# Binding a ricin B lectin domain with a strand and a helix

A protein surface that mixes exposed strands, hydrophobic side chains and charges poses a threefold chemical problem. A binder must replace the water around the backbone, cover the nonpolar groups and accommodate the charges, all with a single fold. Here the surface belonged to a ricin B lectin domain-containing protein from Amycolatopsis azurea, and the binder was a 64-residue miniprotein.

Target sequence: MASTPDLCVTEGREHTGHYGSAIAVLRPCTQRGLPRMVIQPVGTELATIKWEHPAYQVMGCLTVLHIQPVENMLEPQEKCDNSDPDQLFRIERVRDRSYRLRTPDTGLCLGLRDNLIAVDTEALRKPCATEPDQEFLIELNIDG

Starting binder: MRVRIPIQFSEENREKVKEALKILAKELGIDEDDEEELAELAKDGFGYILDFVRRGPGVEISLQ

Predicted structure:
């Protein structure tokens, strides 16, 4: 058994350790206790992505941050506002099960810090490009 | 290695998701009572199901 575990966008910590709240990072998909991600369509073109933590029953909407050291990283914030462009994503199919997530009218897409596909790498908004770190396998769970 | 986003739809969309999945299963000859096949189909069908939730029945079926 030599395979590397699959990585999922989920709850974690910014790499310097100086930001006190959880942000979106990569963790093994098999890790327990991770929040559920819930898509909420907004109109016919956009969506918000909510994190539902099973232990706390708290819903947070994934929000682009504008503060150092977490500029352009993503934090689930309890105030959900369907008119906030920092909480809205255009989910664009690329191929197969792969999608790109754009923030509207910005030319920016969700990707990974330094193009690193590794445990604890932060997800962040960056200039859109045809790069592997900007393409995500979106897998719909129907259990709940 | 590819990065995954496992996702669910919000509760108020549950019935639309079920309806879309049944249509997709029927199109592909998949038994709508086979929970394991339906779970795998939902992974391939996210794009179609999202369009169905947004725009309603009649959207083009696509698994690409």

Nothing was tested at the bench: all structures and effects on binding were computed predictions.

In the starting model, the binder's first strand, residues 3 to 8, paired its backbone with target L137, E139 and N141 on one side and target L7, V9, M37 and I39 on the other. The binder's second helix lay against target R97, Y99 and L140. Each step mutated the binder and compared it with the reference, the best design up to that point.

## The rim of the site

In step 1, introducing F9E + N13Y was predicted to weaken binding greatly. Binder F9 had rested against target I39, P41 and L140, while binder N13 only grazed P41. The variant could not be placed reliably on the target. Putting a carboxylate in a nonpolar patch was a plausible cause, although the tyrosine may have contributed. Both mutations were dropped.

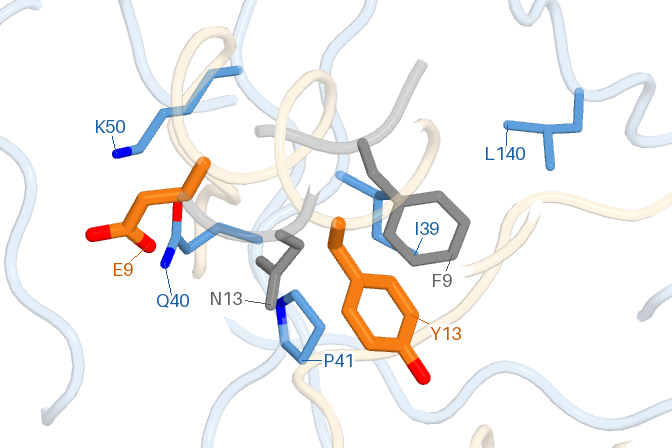
F9E + N13Y, overlaid on the earlier pose near target I39, Q40, P41 and L140, with old side chains gray, new ones orange and target residues blue. Throughout, dashed lines are the polar contacts of just the one model drawn; some don't hold up in repeat predictions, and the text doesn't count them.

In step 2, R2E + I49Q likely disfavored complex formation, and strongly. Binder R2 had hydrogen-bonded to target S98 and lain against L137, and binder I49 had covered target L140. No dependable pose emerged. Either the charge reversal or the polar amide beside a leucine could have been responsible, and the starting design remained the reference.

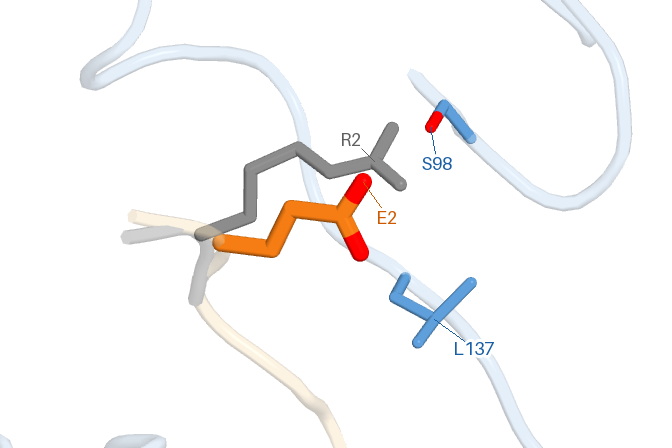
R2E with target S98 and L137.

In step 3, the I23K + K43Y variant was expected to bind more tightly than the reference. Binder position 23 made no lasting contact with either side chain. At binder position 43, lysine had met only target R97, whereas tyrosine also reached E139 and L140. The ring probably offered more surface while removing a positive charge beside an arginine, though its share of the gain was not isolated. This variant became the reference.

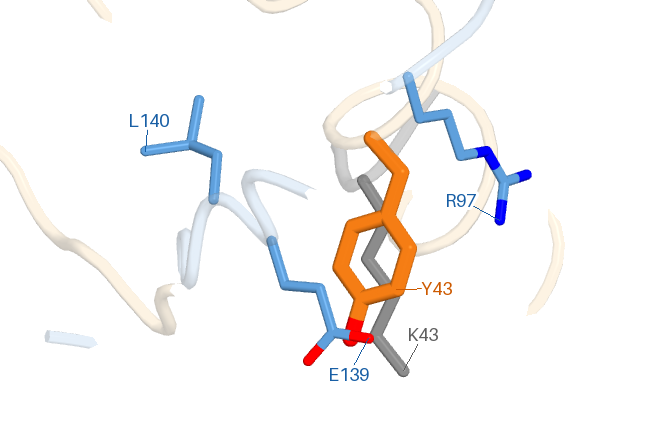
K43Y with target R97, E139 and L140.

## The middle of the paired strand

Taken together, the step 4 mutations, I7K + F46Y, appeared in the model to disfavor binding severely. Binder I7 had nestled among target M37, I39 and L140, and binder F46 against target Y99, I138 and L140. The variant had no trustworthy pose and was discarded. Both changes brought polar groups into a largely hydrophobic region, where shedding water would probably be costly.

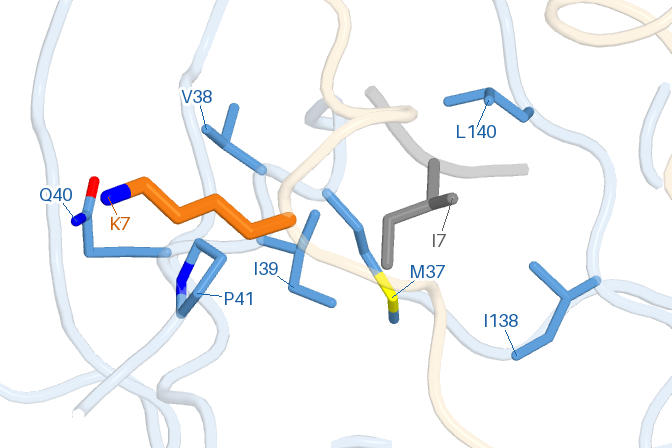
I7K, overlaid on the earlier pose near target M37, I39, I138 and L140.

With I7L + D44N + Q64K introduced in step 5, predicted binding fell sharply. Binder L7 kept the backbone pairing but exchanged target L140 for I138. Binder N44 made a neutral hydrogen bond to target R97 where aspartate had formed a salt bridge, and binder K64 retained the backbone bond to target R93. Binder S10 also lost its backbone bond to target I39. The missing ion pair was one possible cause, and the reference stood.

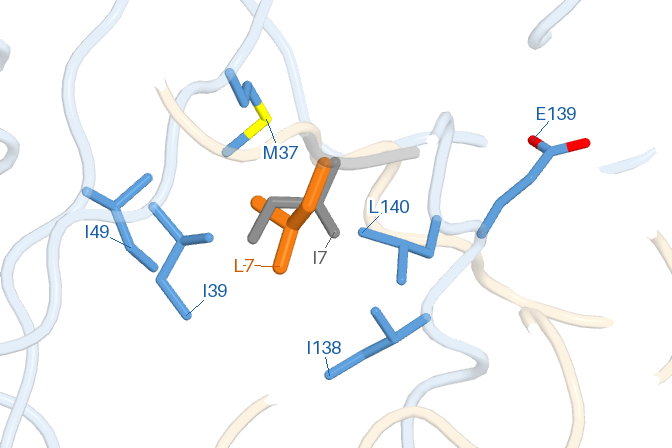
I7L with target M37, I39, I138 and L140.

In step 6, M1Q + I7L + Y43K likely left complex formation about unchanged. Binder Q1 found target T4, L7 and the backbone of P5, while the restored binder K43 only brushed target R97, I138 and L140. Binder L7 shifted its contacts as before, so leucine alone seemed an unlikely explanation for step 5. Gains and losses may have cancelled here, and nothing was carried forward.

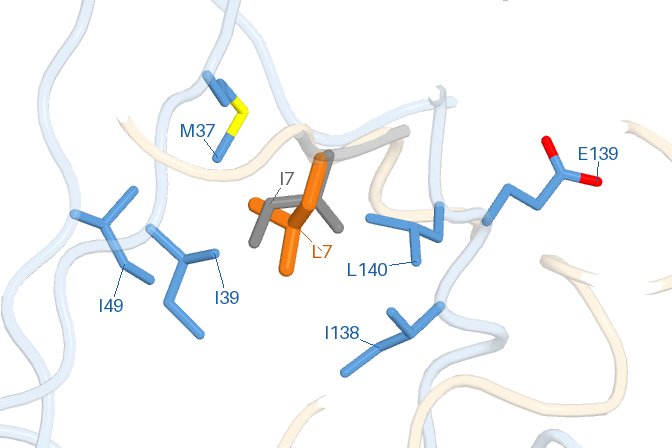
I7L among target M37, I39, I138 and E139.

In step 7, the Q8R + A42K variant was expected to bind far less tightly than the reference. Binder R8 kept its backbone bonds and reached target E52 for a salt bridge, but also came close to the positive target R36. Binder K42 made a backbone bond to target L140 in place of alanine's nonpolar contact, and binder I7 lost touch with L140. Repulsion and disturbed packing may both have mattered. The pair was rejected.

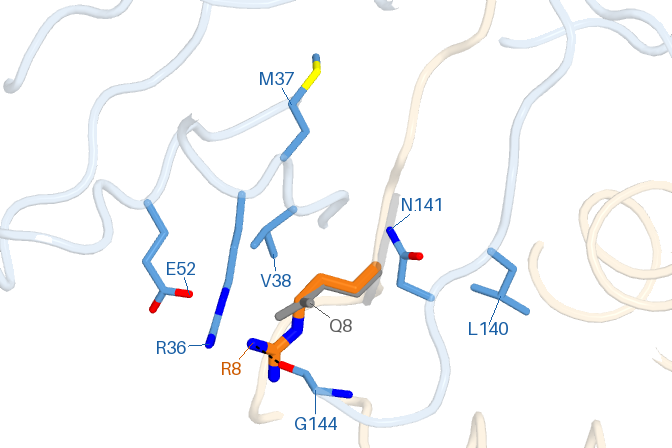
Q8R with target R36, V38, E52 and N141.

## The second helix and the chain ends

As a group, the step 8 mutations, M1E + Y43H + G47M, appeared neutral for predicted binding. Binder E1 made no stable contact. Binder H43 preserved the tyrosine's contacts and added a hydrogen bond to the backbone of target L140. Binder M47 lay against target I91 and Y99 but gave up glycine's backbone bond to Y99, and the bond from binder S10 to target I39 vanished. The exchanges seemed to balance, so the reference was retained.

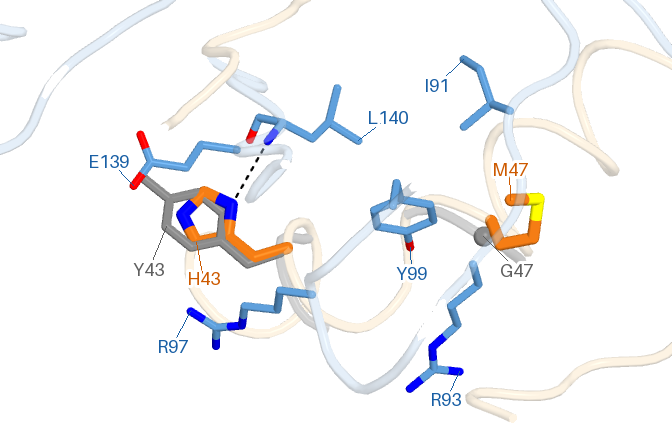
Y43H + G47M with target I91, R97, Y99, E139 and L140.

When A39E + R54S was introduced in step 9, modelled binding weakened. Binder E39 gained a salt bridge to target R97. Binder R54 had lain along target T44 and E45 and hydrogen-bonded to the backbone of E45 and L46, whereas the short serine met target P41, V42 and G43 instead. Binder I7 also lost target M37 and L140. The new ion pair apparently could not pay for this rearrangement, and neither mutation was kept.

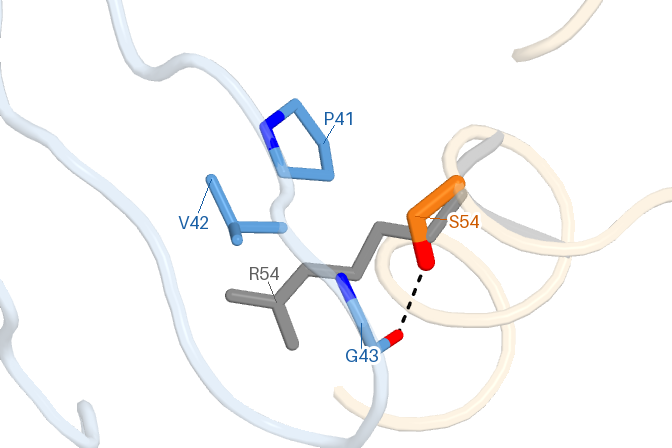
R54S beside target P41, V42 and G43, with the old binder overlaid on the new pose.

In step 10, R2K + I7L + R55N likely disfavored complex formation by a wide margin. Binder R2 had only skimmed target D6 and L7 in the reference, but binder R55 had bonded to the backbone of target T44 and formed a salt bridge with E45. The variant's pose was too uncertain to read. Since I7L had been tolerated in step 6, suspicion fell mainly on the shorter, uncharged asparagine. The reference stayed.

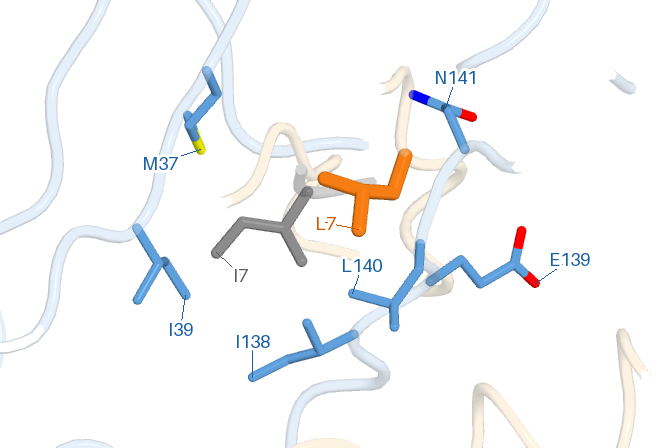
I7L near target M37, I39, L140 and N141.

In step 11, the F46T + Q64W variant was expected to bind much less tightly than the reference. Binder Q64 had used its backbone to bond to target R93, which tryptophan could in principle also do. Threonine, however, was small and polar, and probably could not fill the space binder F46 had occupied against target Y99, I138 and L140. No reliable pose was found to check this, and the pair was set aside.

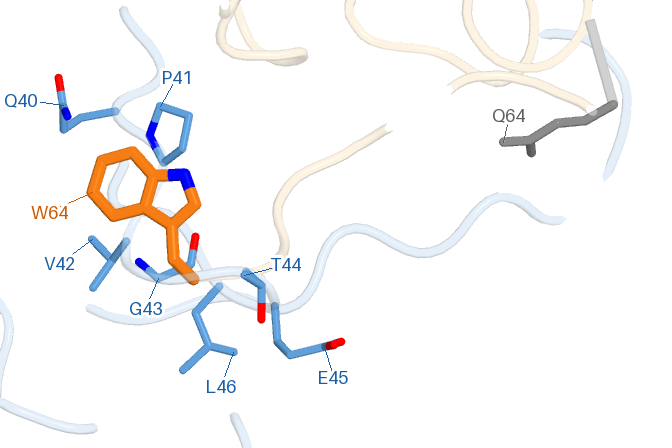
Q64W, overlaid on the earlier pose, with the target stretch from Q40 to L46.

## The first helix and the neighboring strand

Taken on its own in step 12, N13D appeared to disfavor predicted binding strongly. Binder N13 had only lightly touched target Q40 and P41, and aspartate still grazed P41. Nearby, binder S10 lost its hydrogen bonds to target I39 and Q40. The I39 bond had also disappeared harmlessly in step 8, so the contacts did not fully explain so large a drop. The reference was unchanged.

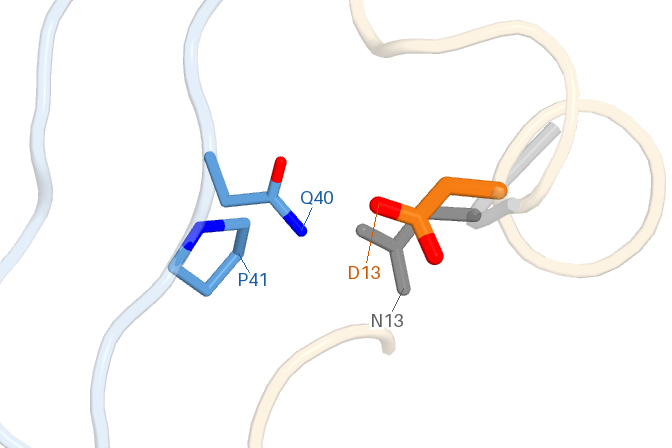
N13D with target Q40 and P41.

Introducing P6I + Q8S in step 13 was predicted to weaken binding. Binder I6 kept proline's contact with target C8 and added E139. Binder S8 preserved the strand pairing and bonded to the backbone of target N141, but no longer reached V38. Losing that packing, or the backbone restraint of proline, might have outweighed the additions. Both mutations were dropped.

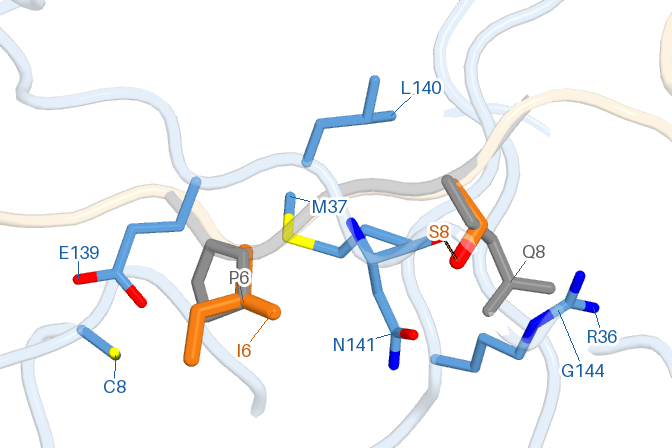
P6I + Q8S with target C8, R36, E139 and N141.

In step 14, Q8E + N13D + Q64N likely favored complex formation. Binder E8 kept the backbone bonds to target M37 and I39 and formed a salt bridge with R36, the residue that arginine had approached in step 7. Binder D13 still only grazed target P41, binder S10 again lost target I39, and binder N64 had little contact with target R93. Charge pairing was the most plausible source of the gain, though it was not isolated. All three mutations entered the reference, including N13D, whose effect evidently depended on context.

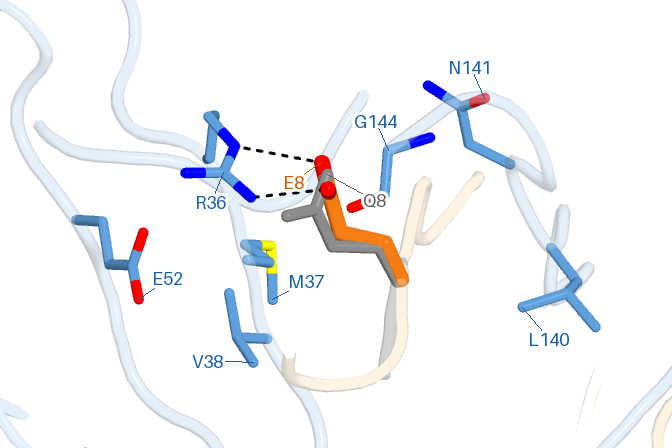
Q8E with target R36, M37, V38 and E52.

In step 15, the P6M + E40W + F46L variant was expected to bind far less tightly than the reference. Binder M6 touched target C8 and E139. Binder W40 lay against target R97 without glutamate's salt bridge. Binder L46 met the same target residues as phenylalanine, but with less bulk, and neighboring binder G47 lost its bond to target Y99. Any of the three could have been costly, and none was kept.

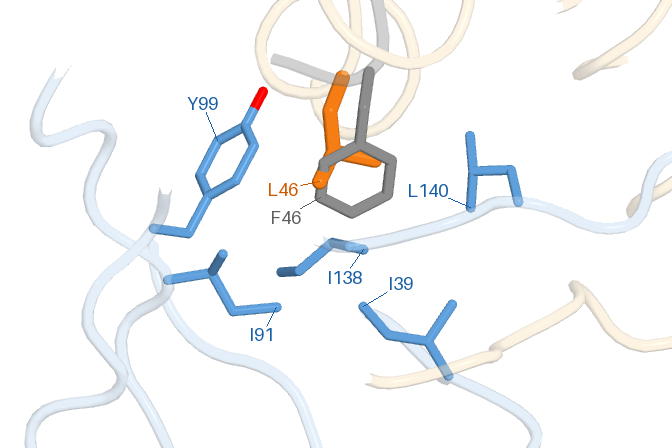
F46L with target I39, Y99, I138 and L140.

On its own in step 16, V17A appeared to favor predicted binding. Valine had made no consistent target contact, and alanine only brushed target I142. Elsewhere, binder R14 and K18 gained contact with target D143 and binder E8 with target V38, while binder M1 lost target L7 and I117 and binder F9 lost target P41. The smaller, helix-favoring residue may have let the first helix settle closer to the target's tail. This variant became the reference.

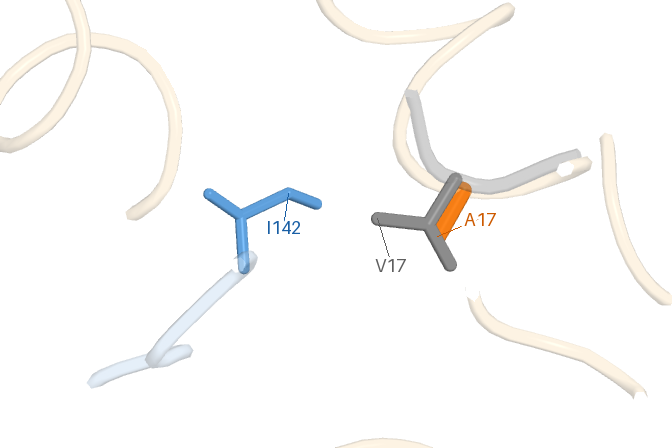
V17A with target I142.

## What the target wants

The best design overall carried Q8E + N13D + V17A + I23K + K43Y + Q64N. It had a confidently modelled interface and was predicted to bind far better than the starting design.

Final binder: MRVRIPIEFSEEDREKAKEALKKLAKELGIDEDDEEELAELAYDGFGYILDFVRRGPGVEISLN

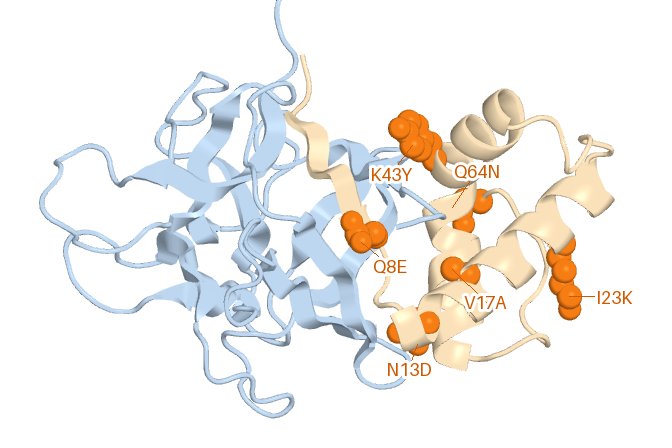
The final complex, with the target pale blue, the binder pale orange and the side chains that differ from the start as orange spheres.

The predictions favored a binder strand paired on both edges and anchored by hydrophobic side chains. Binder V3 and I5 met target F136, while binder I7, F9, F46 and I49 covered the patch around target I39, I138 and L140. Leucine could be tolerated at binder position 7, but every variant that put a polar group at 7, 9, 46 or 49, or shrank F46, fared much worse, always alongside other mutations.

Around that core, the predictions favored complementary charge: an acid at binder position 8 for target R36, acids at 40 and 44 for target R97, and binder R4 for target D6 and E139. They also favored long arginines at binder positions 54 and 55 along the target's T44 loop, and a small residue at 17. An aromatic ring suited binder position 43 without proving essential. The changes to avoid were polar groups in the core, a positive charge facing target R36, and new contacts gained at the expense of established packing or salt bridges.